Designing a minibinder for a GreA/GreB family elongation factor

The target is a GreA/GreB family elongation factor from Sediminispirochaeta: MTEKRIVLSRREYEKLWNIIEAMRSSNRLREPYLRHLYDELQAAVVLDEGVLPAGTVTLYAEVAYTNLSTGSRHQASIVFPADQNHDEKRYSIFTPLGAALIGESEHNRTICYAPAGDIPLRIDAITPPVH

The starting binder is: SEEEFEKAYKRYKKRDPKMAKRIYDLYKEAKKKAKNKEKLRRIEDLMVSMLYALMEMGEEDGETIYKYYQNKLEKLAR

Predicted complex (target, then binder):
Amino acid sequence: MTEKRIVLSRREYEKLWNIIEAMRSSNRLREPYLRHLYDELQAAVVLDEGVLPAGTVTLYAEVAYTNLSTGSRHQASIVFPADQNHDEKRYSIFTPLGAALIGESEHNRTICYAPAGDIPLRIDAITPPVH
Amino acid sequence: SEEEFEKAYKRYKKRDPKMAKRIYDLYKEAKKKAKNKEKLRRIEDLMVSMLYALMEMGEEDGETIYKYYQNKLEKLAR
Repeated sequence: MTEKRIVLSRREYEKLWNIIEAMRSSNRLREPYLRHLYDELQAAVVLDEGVLPAGTVTLYAEVAYTNLSTGSRHQASIVFPADQNHDEKRYSIFTPLGAALIGESEHNRTICYAPAGDIPLRIDAITPPVH
Repeated sequence: SEEEFEKAYKRYKKRDPKMAKRIYDLYKEAKKKAKNKEKLRRIEDLMVSMLYALMEMGEEDGETIYKYYQNKLEKLAR
């Protein structure tokens, strides 16, 4: 059985890989969620922008998700670090949540490797970025 | 892009002004050596990536990230 693989656009993949590889070379992948992101990027399906499936979590999209441990529903956008703003529910790709959601498909389940423990999530809906 | 660099730089500068100054100086030096628009754009992209990596790490690892991207910039100049 093949592993489930995240899906990324070529632009997203190249930028994320450049950053995570720099972190790896400095031994910064000590956090479980960064190791997870690194592993996901190694196995990612990389597609051109025009063929990226609808319902794929991309940077700056609005994502509705459910914490399966509590049943609570949430909304977030995953962004690059310079654009993070917790009051606006914009979280960096380099956080437990960001690493868990990026490149996942609508309706899929994933694991958020948070410091307090692993949190199973389900992706409920994705709204593409508006500008 | 220059806009993305400026946004990331301003945010990072608030966290570590000394490293930020070194990064800005490196950026200026790299831009002086750029011979065309394509190299200038690639320099901007590398500097943004450096800032993003530094935002996610502790102060003790900053030098390693700086040298990683400094090396990338040197190879770009070849």

All structures and binding effects here come from computation rather than measurement.

Q: How does the binder fare with valine in place of its Ala8, leucine in place of Ala53 and aspartate in place of Glu56?

A: Predicted binding is weaker, with no reliable pose. Both alanines only graze the target, whereas Glu56, in helix 3, packs against target Met23 and Phe94 and hydrogen-bonds to target Ser92. Aspartate may be too short for this.

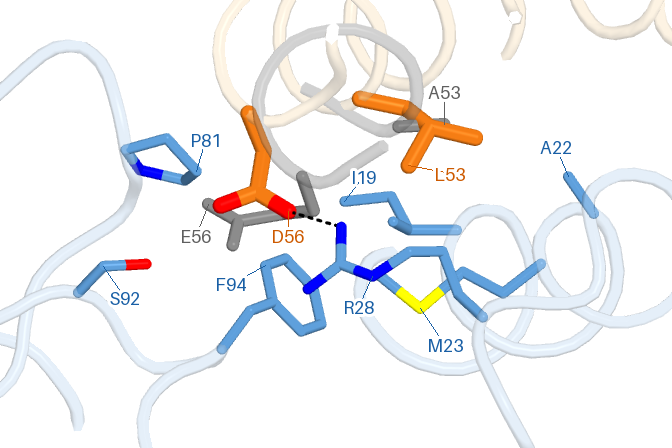
Aspartate in place of Glu56 and leucine in place of Ala53, with old side chains gray, new ones orange and target residues, including Met23 and Phe94, blue. In every panel, a dashed line is a polar contact in that particular model; the discussion ignores those that don't recur across predictions.

Q: What about tryptophan in place of Glu4, methionine in place of Val48 and leucine in place of Glu56?

A: This mutant scores below the running best, still the starting design, and cannot be confidently placed. Tryptophan cannot keep Glu4's salt bridge from helix 1 to target Lys15, nor leucine the hydrogen bond to target Ser92.

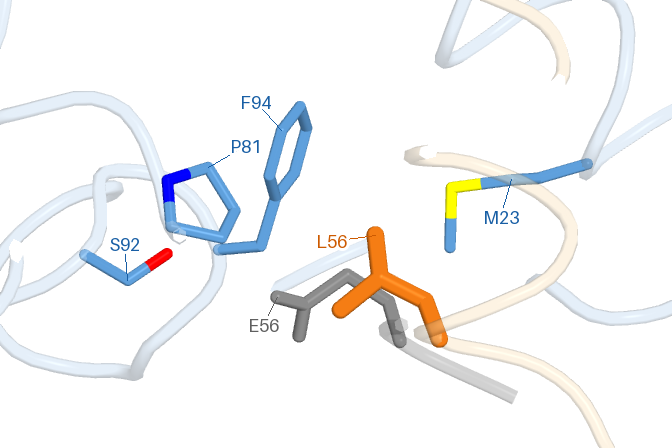
Leucine in place of Glu56, near target Met23, Ser92 and Phe94.

Q: And tryptophan in place of Ser49, phenylalanine in place of Glu56 and aspartate in place of Tyr68?

A: The combination is predicted to be damaging, and its pose is uncertain. Two new rings may crowd helix 3, while helix 4 loses the ring that lay against target Ala22 and Ser25.

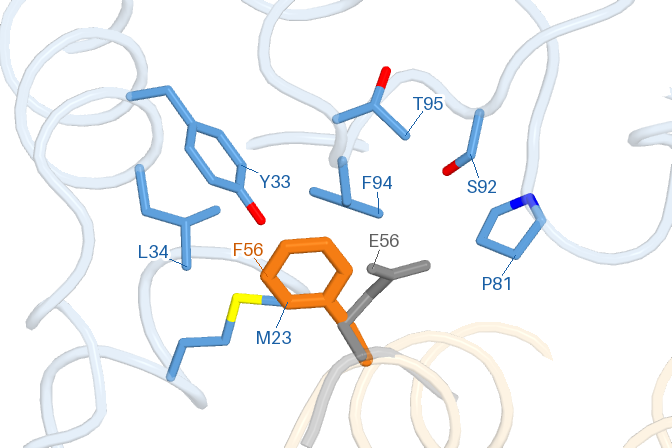
Phenylalanine in place of Glu56, near target Met23, Ser92 and Phe94.

Q: What follows from valine in place of Lys7 and tryptophan in place of both Met57 and Glu60?

A: The mutant is predicted to bind worse, with no dependable pose. Valine cannot form Lys7's salt bridge to target Asp83, and the tryptophans may be too bulky beside target Arg28, where loop residue Met57 rested.

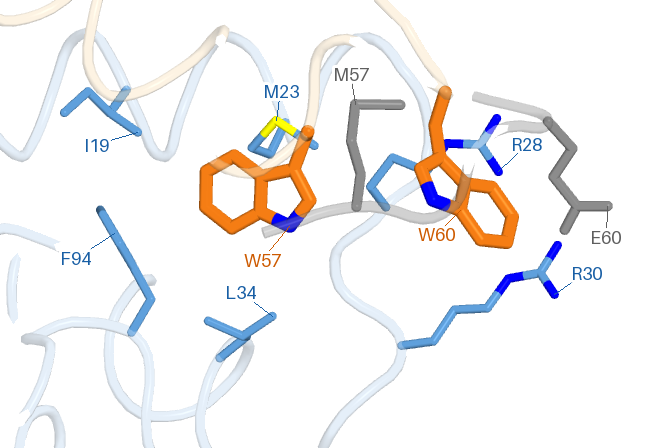
Tryptophan in place of Met57 and Glu60, near target Met23 and Arg28.

Q: What of valine in place of Arg11, methionine in place of Tyr52 and valine in place of Ile65?

A: These are predicted to be tolerated, scoring about level with the running best, which stays. Methionine covers target Ile19, Phe80 and Pro81 as tyrosine did, suggesting that this patch needs no ring. Binder Arg11's hydrogen bonds to the target backbone and Ile65's packing disappear without evident net cost.

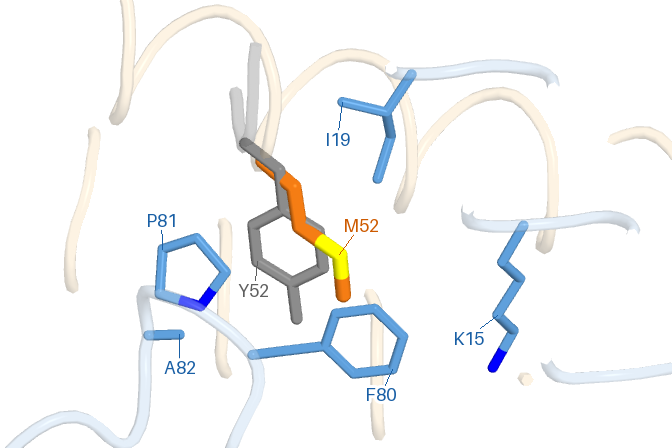
Methionine in place of Tyr52, near target Ile19, Phe80 and Pro81.

Q: How about glutamine in place of Tyr52 and phenylalanine in place of Tyr69?

A: Predicted binding is far stronger, and this becomes the running best. Gln52, in helix 3, keeps tyrosine's packing and adds a hydrogen bond to the backbone of target Ala82, so it may satisfy a polar group at the edge of a nonpolar patch. Phe69, in helix 4, stays against target Ala22 and trades a hydrogen bond to the backbone of target Asn18 for packing. Elsewhere, target Arg11 gains a salt bridge with binder Asp45, but also nears the like charge of binder Arg41. Neither replacement can be credited alone.

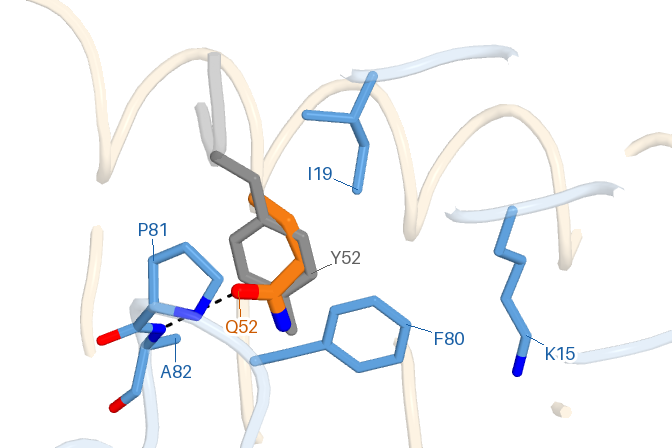
Glutamine in place of Tyr52, near target Ile19, Phe80, Pro81 and Ala82.

Q: What happens on adding arginine in place of Lys7, lysine in place of Arg11 and glutamate in place of Thr64?

A: They are predicted to be advantageous and join the running best. Arg7 keeps the salt bridge to target Asp83, and Lys11 adds another while preserving the hydrogen bond to target Ala82's backbone. Glu64 hydrogen-bonds to target Ser25, where threonine only brushed target Ser26. Either new polar contact could explain the gain.

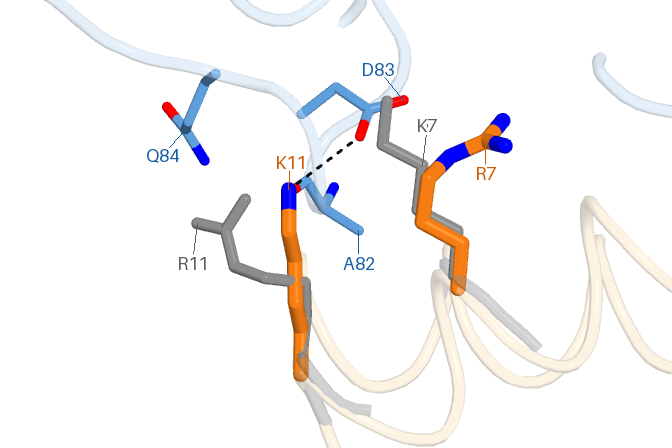
Lysine in place of Arg11 and arginine in place of Lys7, near target Ala82 and Asp83.

Q: What about leucine in place of both Lys11 and Phe69, with tyrosine in place of Asp61?

A: The mutant scores below the running best. Leu11 still touches target Ala82 but loses lysine's polar bonds, and Leu69 no longer holds against target Asn18 and Ala22. Tyr61's new packing against target Ser26 and Arg28 apparently does not compensate.

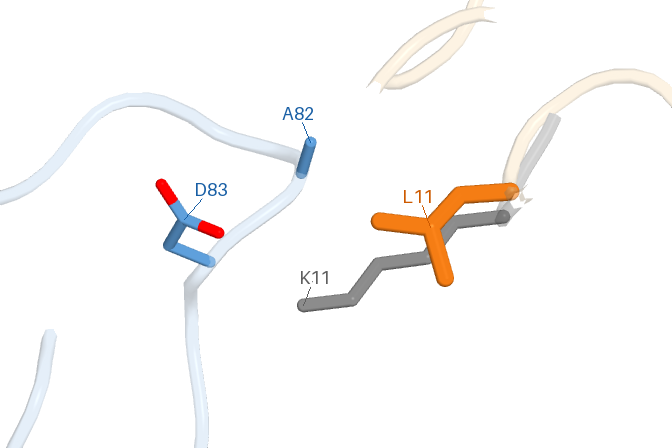
Leucine in place of Lys11, near target Ala82 and Asp83.

Q: And lysine in place of Arg7 with isoleucine in place of Gln52?

A: Predicted binding is far weaker. Lys7 still pairs with target Asp83, although binder Lys11 no longer does. Ile52 extends the packing to target Phe94 but cannot hydrogen-bond to target Ala82, suggesting that this bond matters more than extra nonpolar contact.

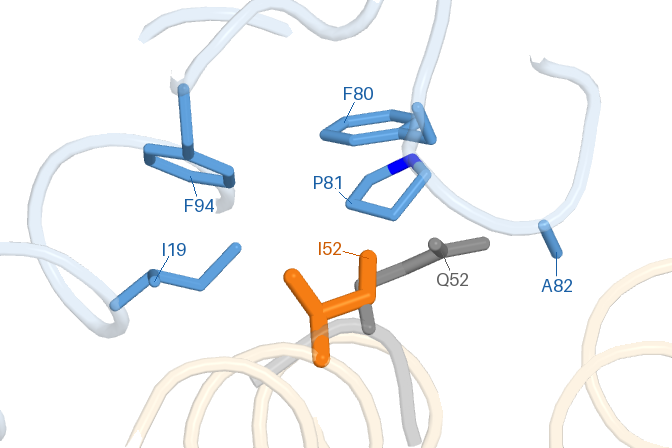
Isoleucine in place of Gln52, near target Ile19, Ala82 and Phe94.

Q: What comes of tyrosine in place of both Glu4 and Gln52, with asparagine in place of Tyr68?

A: This mutant is predicted to bind worse. Tyr4 meets target Tyr60 but gives up the salt bridge to target Lys15, and Tyr52 lacks the bond to target Ala82. Asn68 exchanges packing against target Glu21 and Ala22 for a hydrogen bond to that glutamate. Any of these losses may contribute.

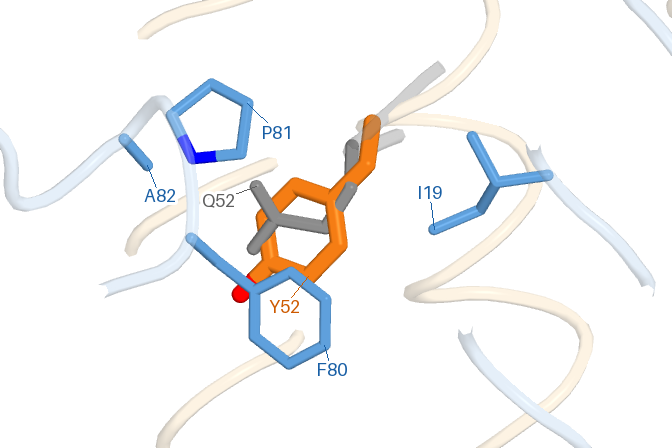
Tyrosine in place of Gln52, near target Ile19, Phe80 and Ala82.

Q: How do threonine in place of Val48 and glutamate in place of Asp61 fare?

A: Predicted binding is about unchanged, and neither is kept. Thr48 loses valine's faint touch on target Lys15, while the longer Glu61 settles against target Ser26. Both positions seem peripheral.

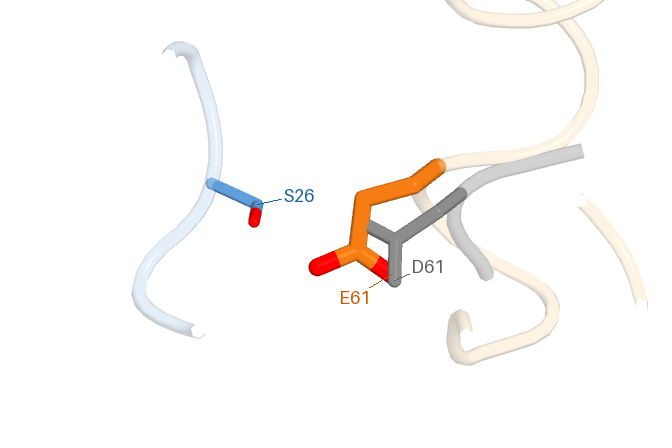
Glutamate in place of Asp61, near target Ser26.

Q: What of tyrosine in place of Glu44 and glutamine in place of Glu64?

A: The pair scores below the running best. Position 44 makes no lasting contact either way, and Gln64 still bonds to target Ser25, now at its backbone. Binder Asp45 nears the like-charged target Glu14, but the contacts do not clearly explain the result.

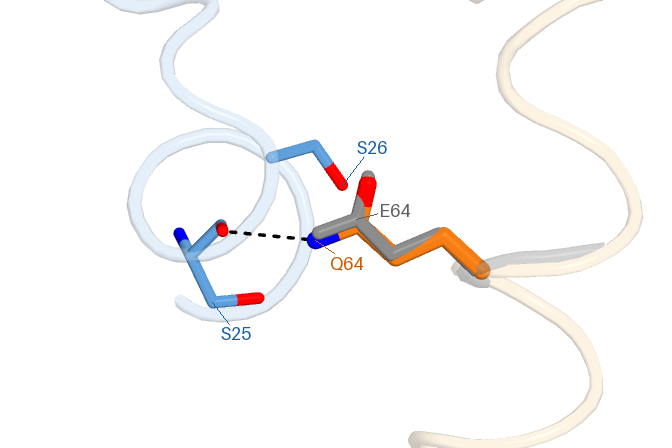
Glutamine in place of Glu64, near target Ser25 and Ser26.

Q: How about glycine in place of Glu4 and glutamine in place of both Phe69 and Lys72?

A: These are predicted to be very damaging, leaving no trustworthy pose. Glycine removes the charge facing target Lys15 and may loosen helix 1. Helix 4 loses the ring against target Asn18 and Ala22, along with the lysine that hydrogen-bonded to that asparagine.

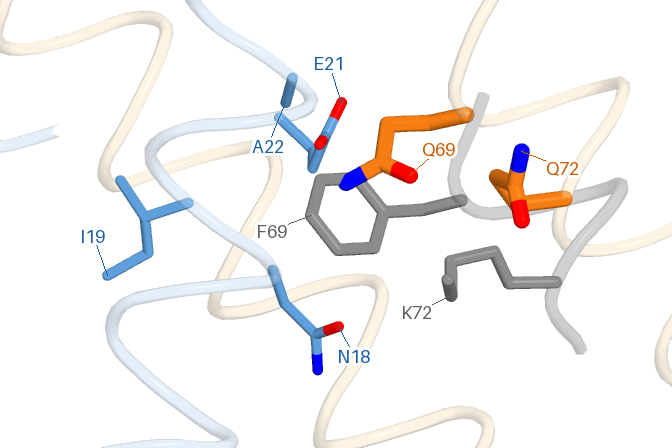
Glutamine in place of Phe69 and Lys72, near target Asn18 and Ala22.

Q: What happens with alanine in place of Ser49 and aspartate in place of Glu56?

A: The mutant is predicted to bind far worse. Alanine lacks the hydroxyl that bonds to target Lys15's backbone. In the running best Glu56 forms a salt bridge with target Arg28; aspartate keeps the packing but loses that bridge, probably through shorter reach.

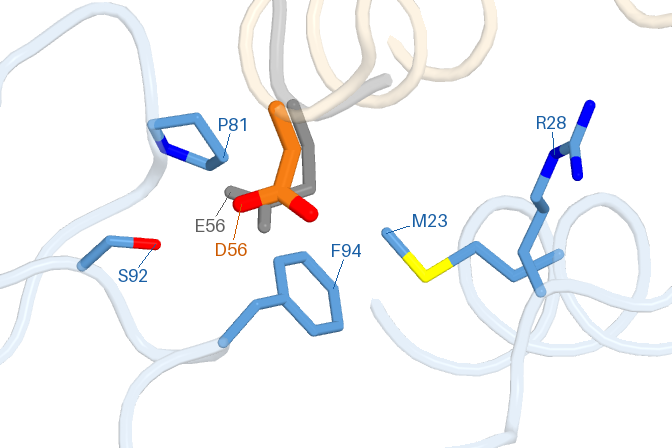
Aspartate in place of Glu56, near target Met23, Arg28 and Phe94.

Q: And leucine in place of Ala8, valine in place of Ala53 and aspartate in place of Glu56?

A: This scores far below the running best. Leu8 only skims target Ala82, and Val53 gains packing against target Ile19. Asp56 again misses target Arg28, which pairs with binder Asp61 instead. The recurrence casts suspicion on Asp56, though binder Glu4's salt bridge also goes.

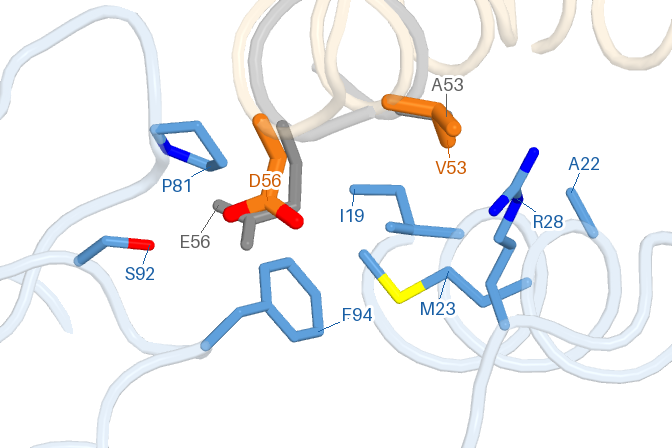
Aspartate in place of Glu56 and valine in place of Ala53, near target Ile19, Met23 and Arg28.

Q: What about glycine in place of Lys11, histidine in place of Ser49 and valine in place of Ala53?

A: Predicted binding is much weaker, and the pose is unresolved. Glycine has no side chain to offer target Ala82 and Asp83, and histidine may be too large for serine's spot against target Lys15 and Ile19.

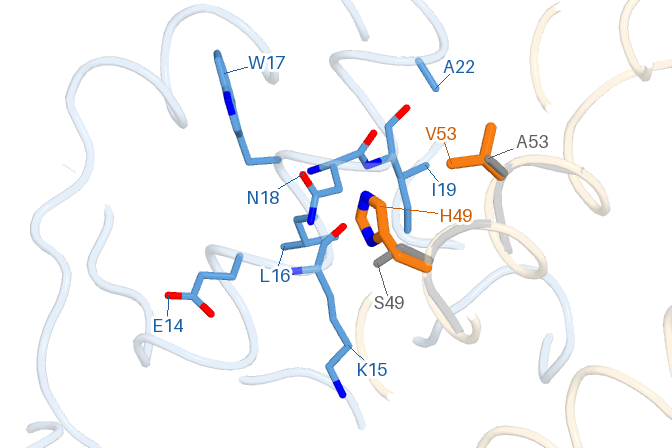
Histidine in place of Ser49 and valine in place of Ala53, laid onto the earlier design's pose near target Lys15, Asn18 and Ile19.

Q: What follows from aspartate in place of Glu4, tyrosine in place of Lys11 and leucine in place of Met57?

A: The set is predicted to be strongly damaging. Leu57 keeps methionine's contacts with target Met23 and Arg28, so helix 1 is the likelier cause. There Asp4 falls away from target Lys15, and Tyr11 loses the polar bonds to target Ala82 and Asp83.

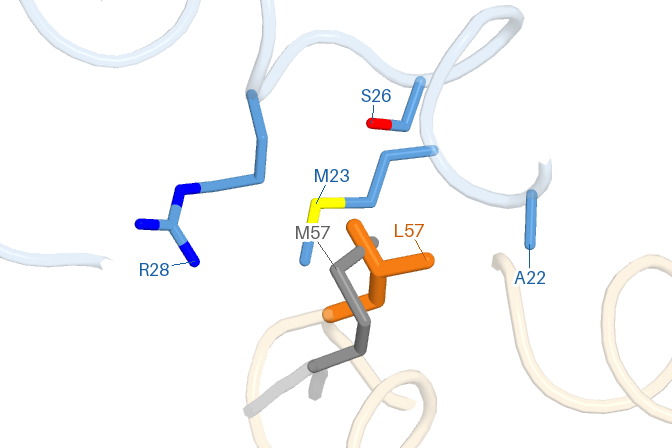
Leucine in place of Met57, near target Met23, Ser26 and Arg28.

Q: How about lysine in place of Glu4 and leucine in place of both Tyr68 and Phe69?

A: The mutant is predicted to bind much worse. Lys4 sets a positive charge beside target Lys15, presumably turning attraction into repulsion. Leu68 keeps target Ala22 but loses target Glu21, and Leu69 again finds no stable contact.

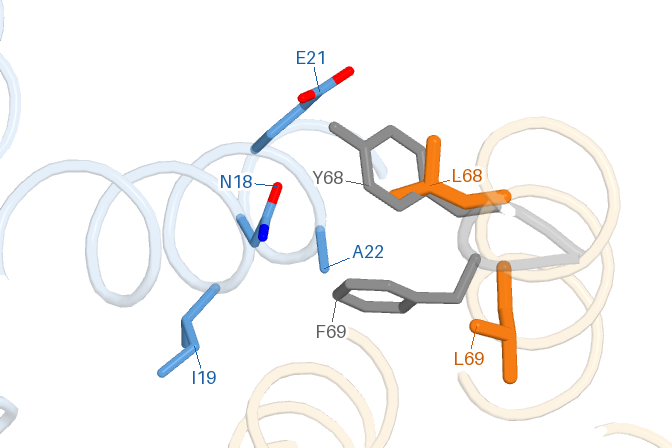
Leucine in place of Tyr68 and Phe69, near target Asn18, Glu21 and Ala22.

The overall best carries Arg7, Lys11, Gln52, Glu64 and Phe69, has a confidently modelled interface and is predicted to bind far better than the start: SEEEFERAYKKYKKRDPKMAKRIYDLYKEAKKKAKNKEKLRRIEDLMVSMLQALMEMGEEDGEEIYKYFQNKLEKLAR

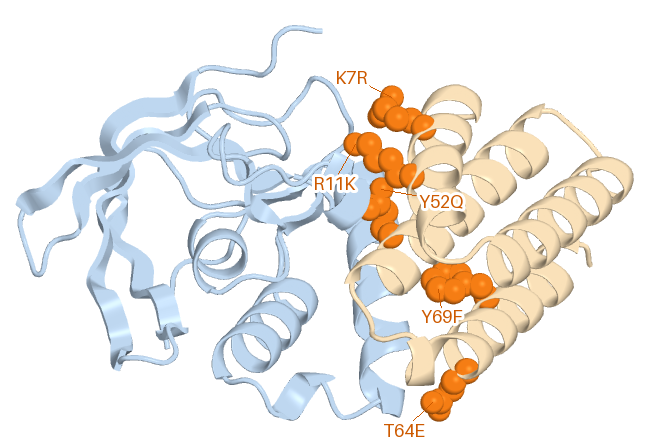
The final complex, with the target pale blue, the binder pale orange and side chains that differ from the start as orange spheres.

Because the replacements come in groups, the preferences of single positions are inferences. On binder helix 1, the predictions favor complementary charges: glutamate at 4 for target Lys15, and arginine at 7 with lysine at 11 for target Asp83. On helix 3, they favor side chains that both pack and make polar bonds: a small serine at 49 for target Lys15's backbone, glutamine at 52 to cover target Ile19, Phe80 and Pro81 while bonding to target Ala82, and glutamate at 56 to cross target Met23 and Phe94 and reach target Arg28. On helix 4, they favor aromatic rings at 68 and 69 around target Ala22, and glutamate at 64 by target Ser25.

The predictions disfavor mutants that shorten Glu4 or Glu56, remove the charge at 4, 11 or 56, give up the hydrogen bonds of Ser49 or Gln52, or trade the rings at 68 and 69 for smaller side chains.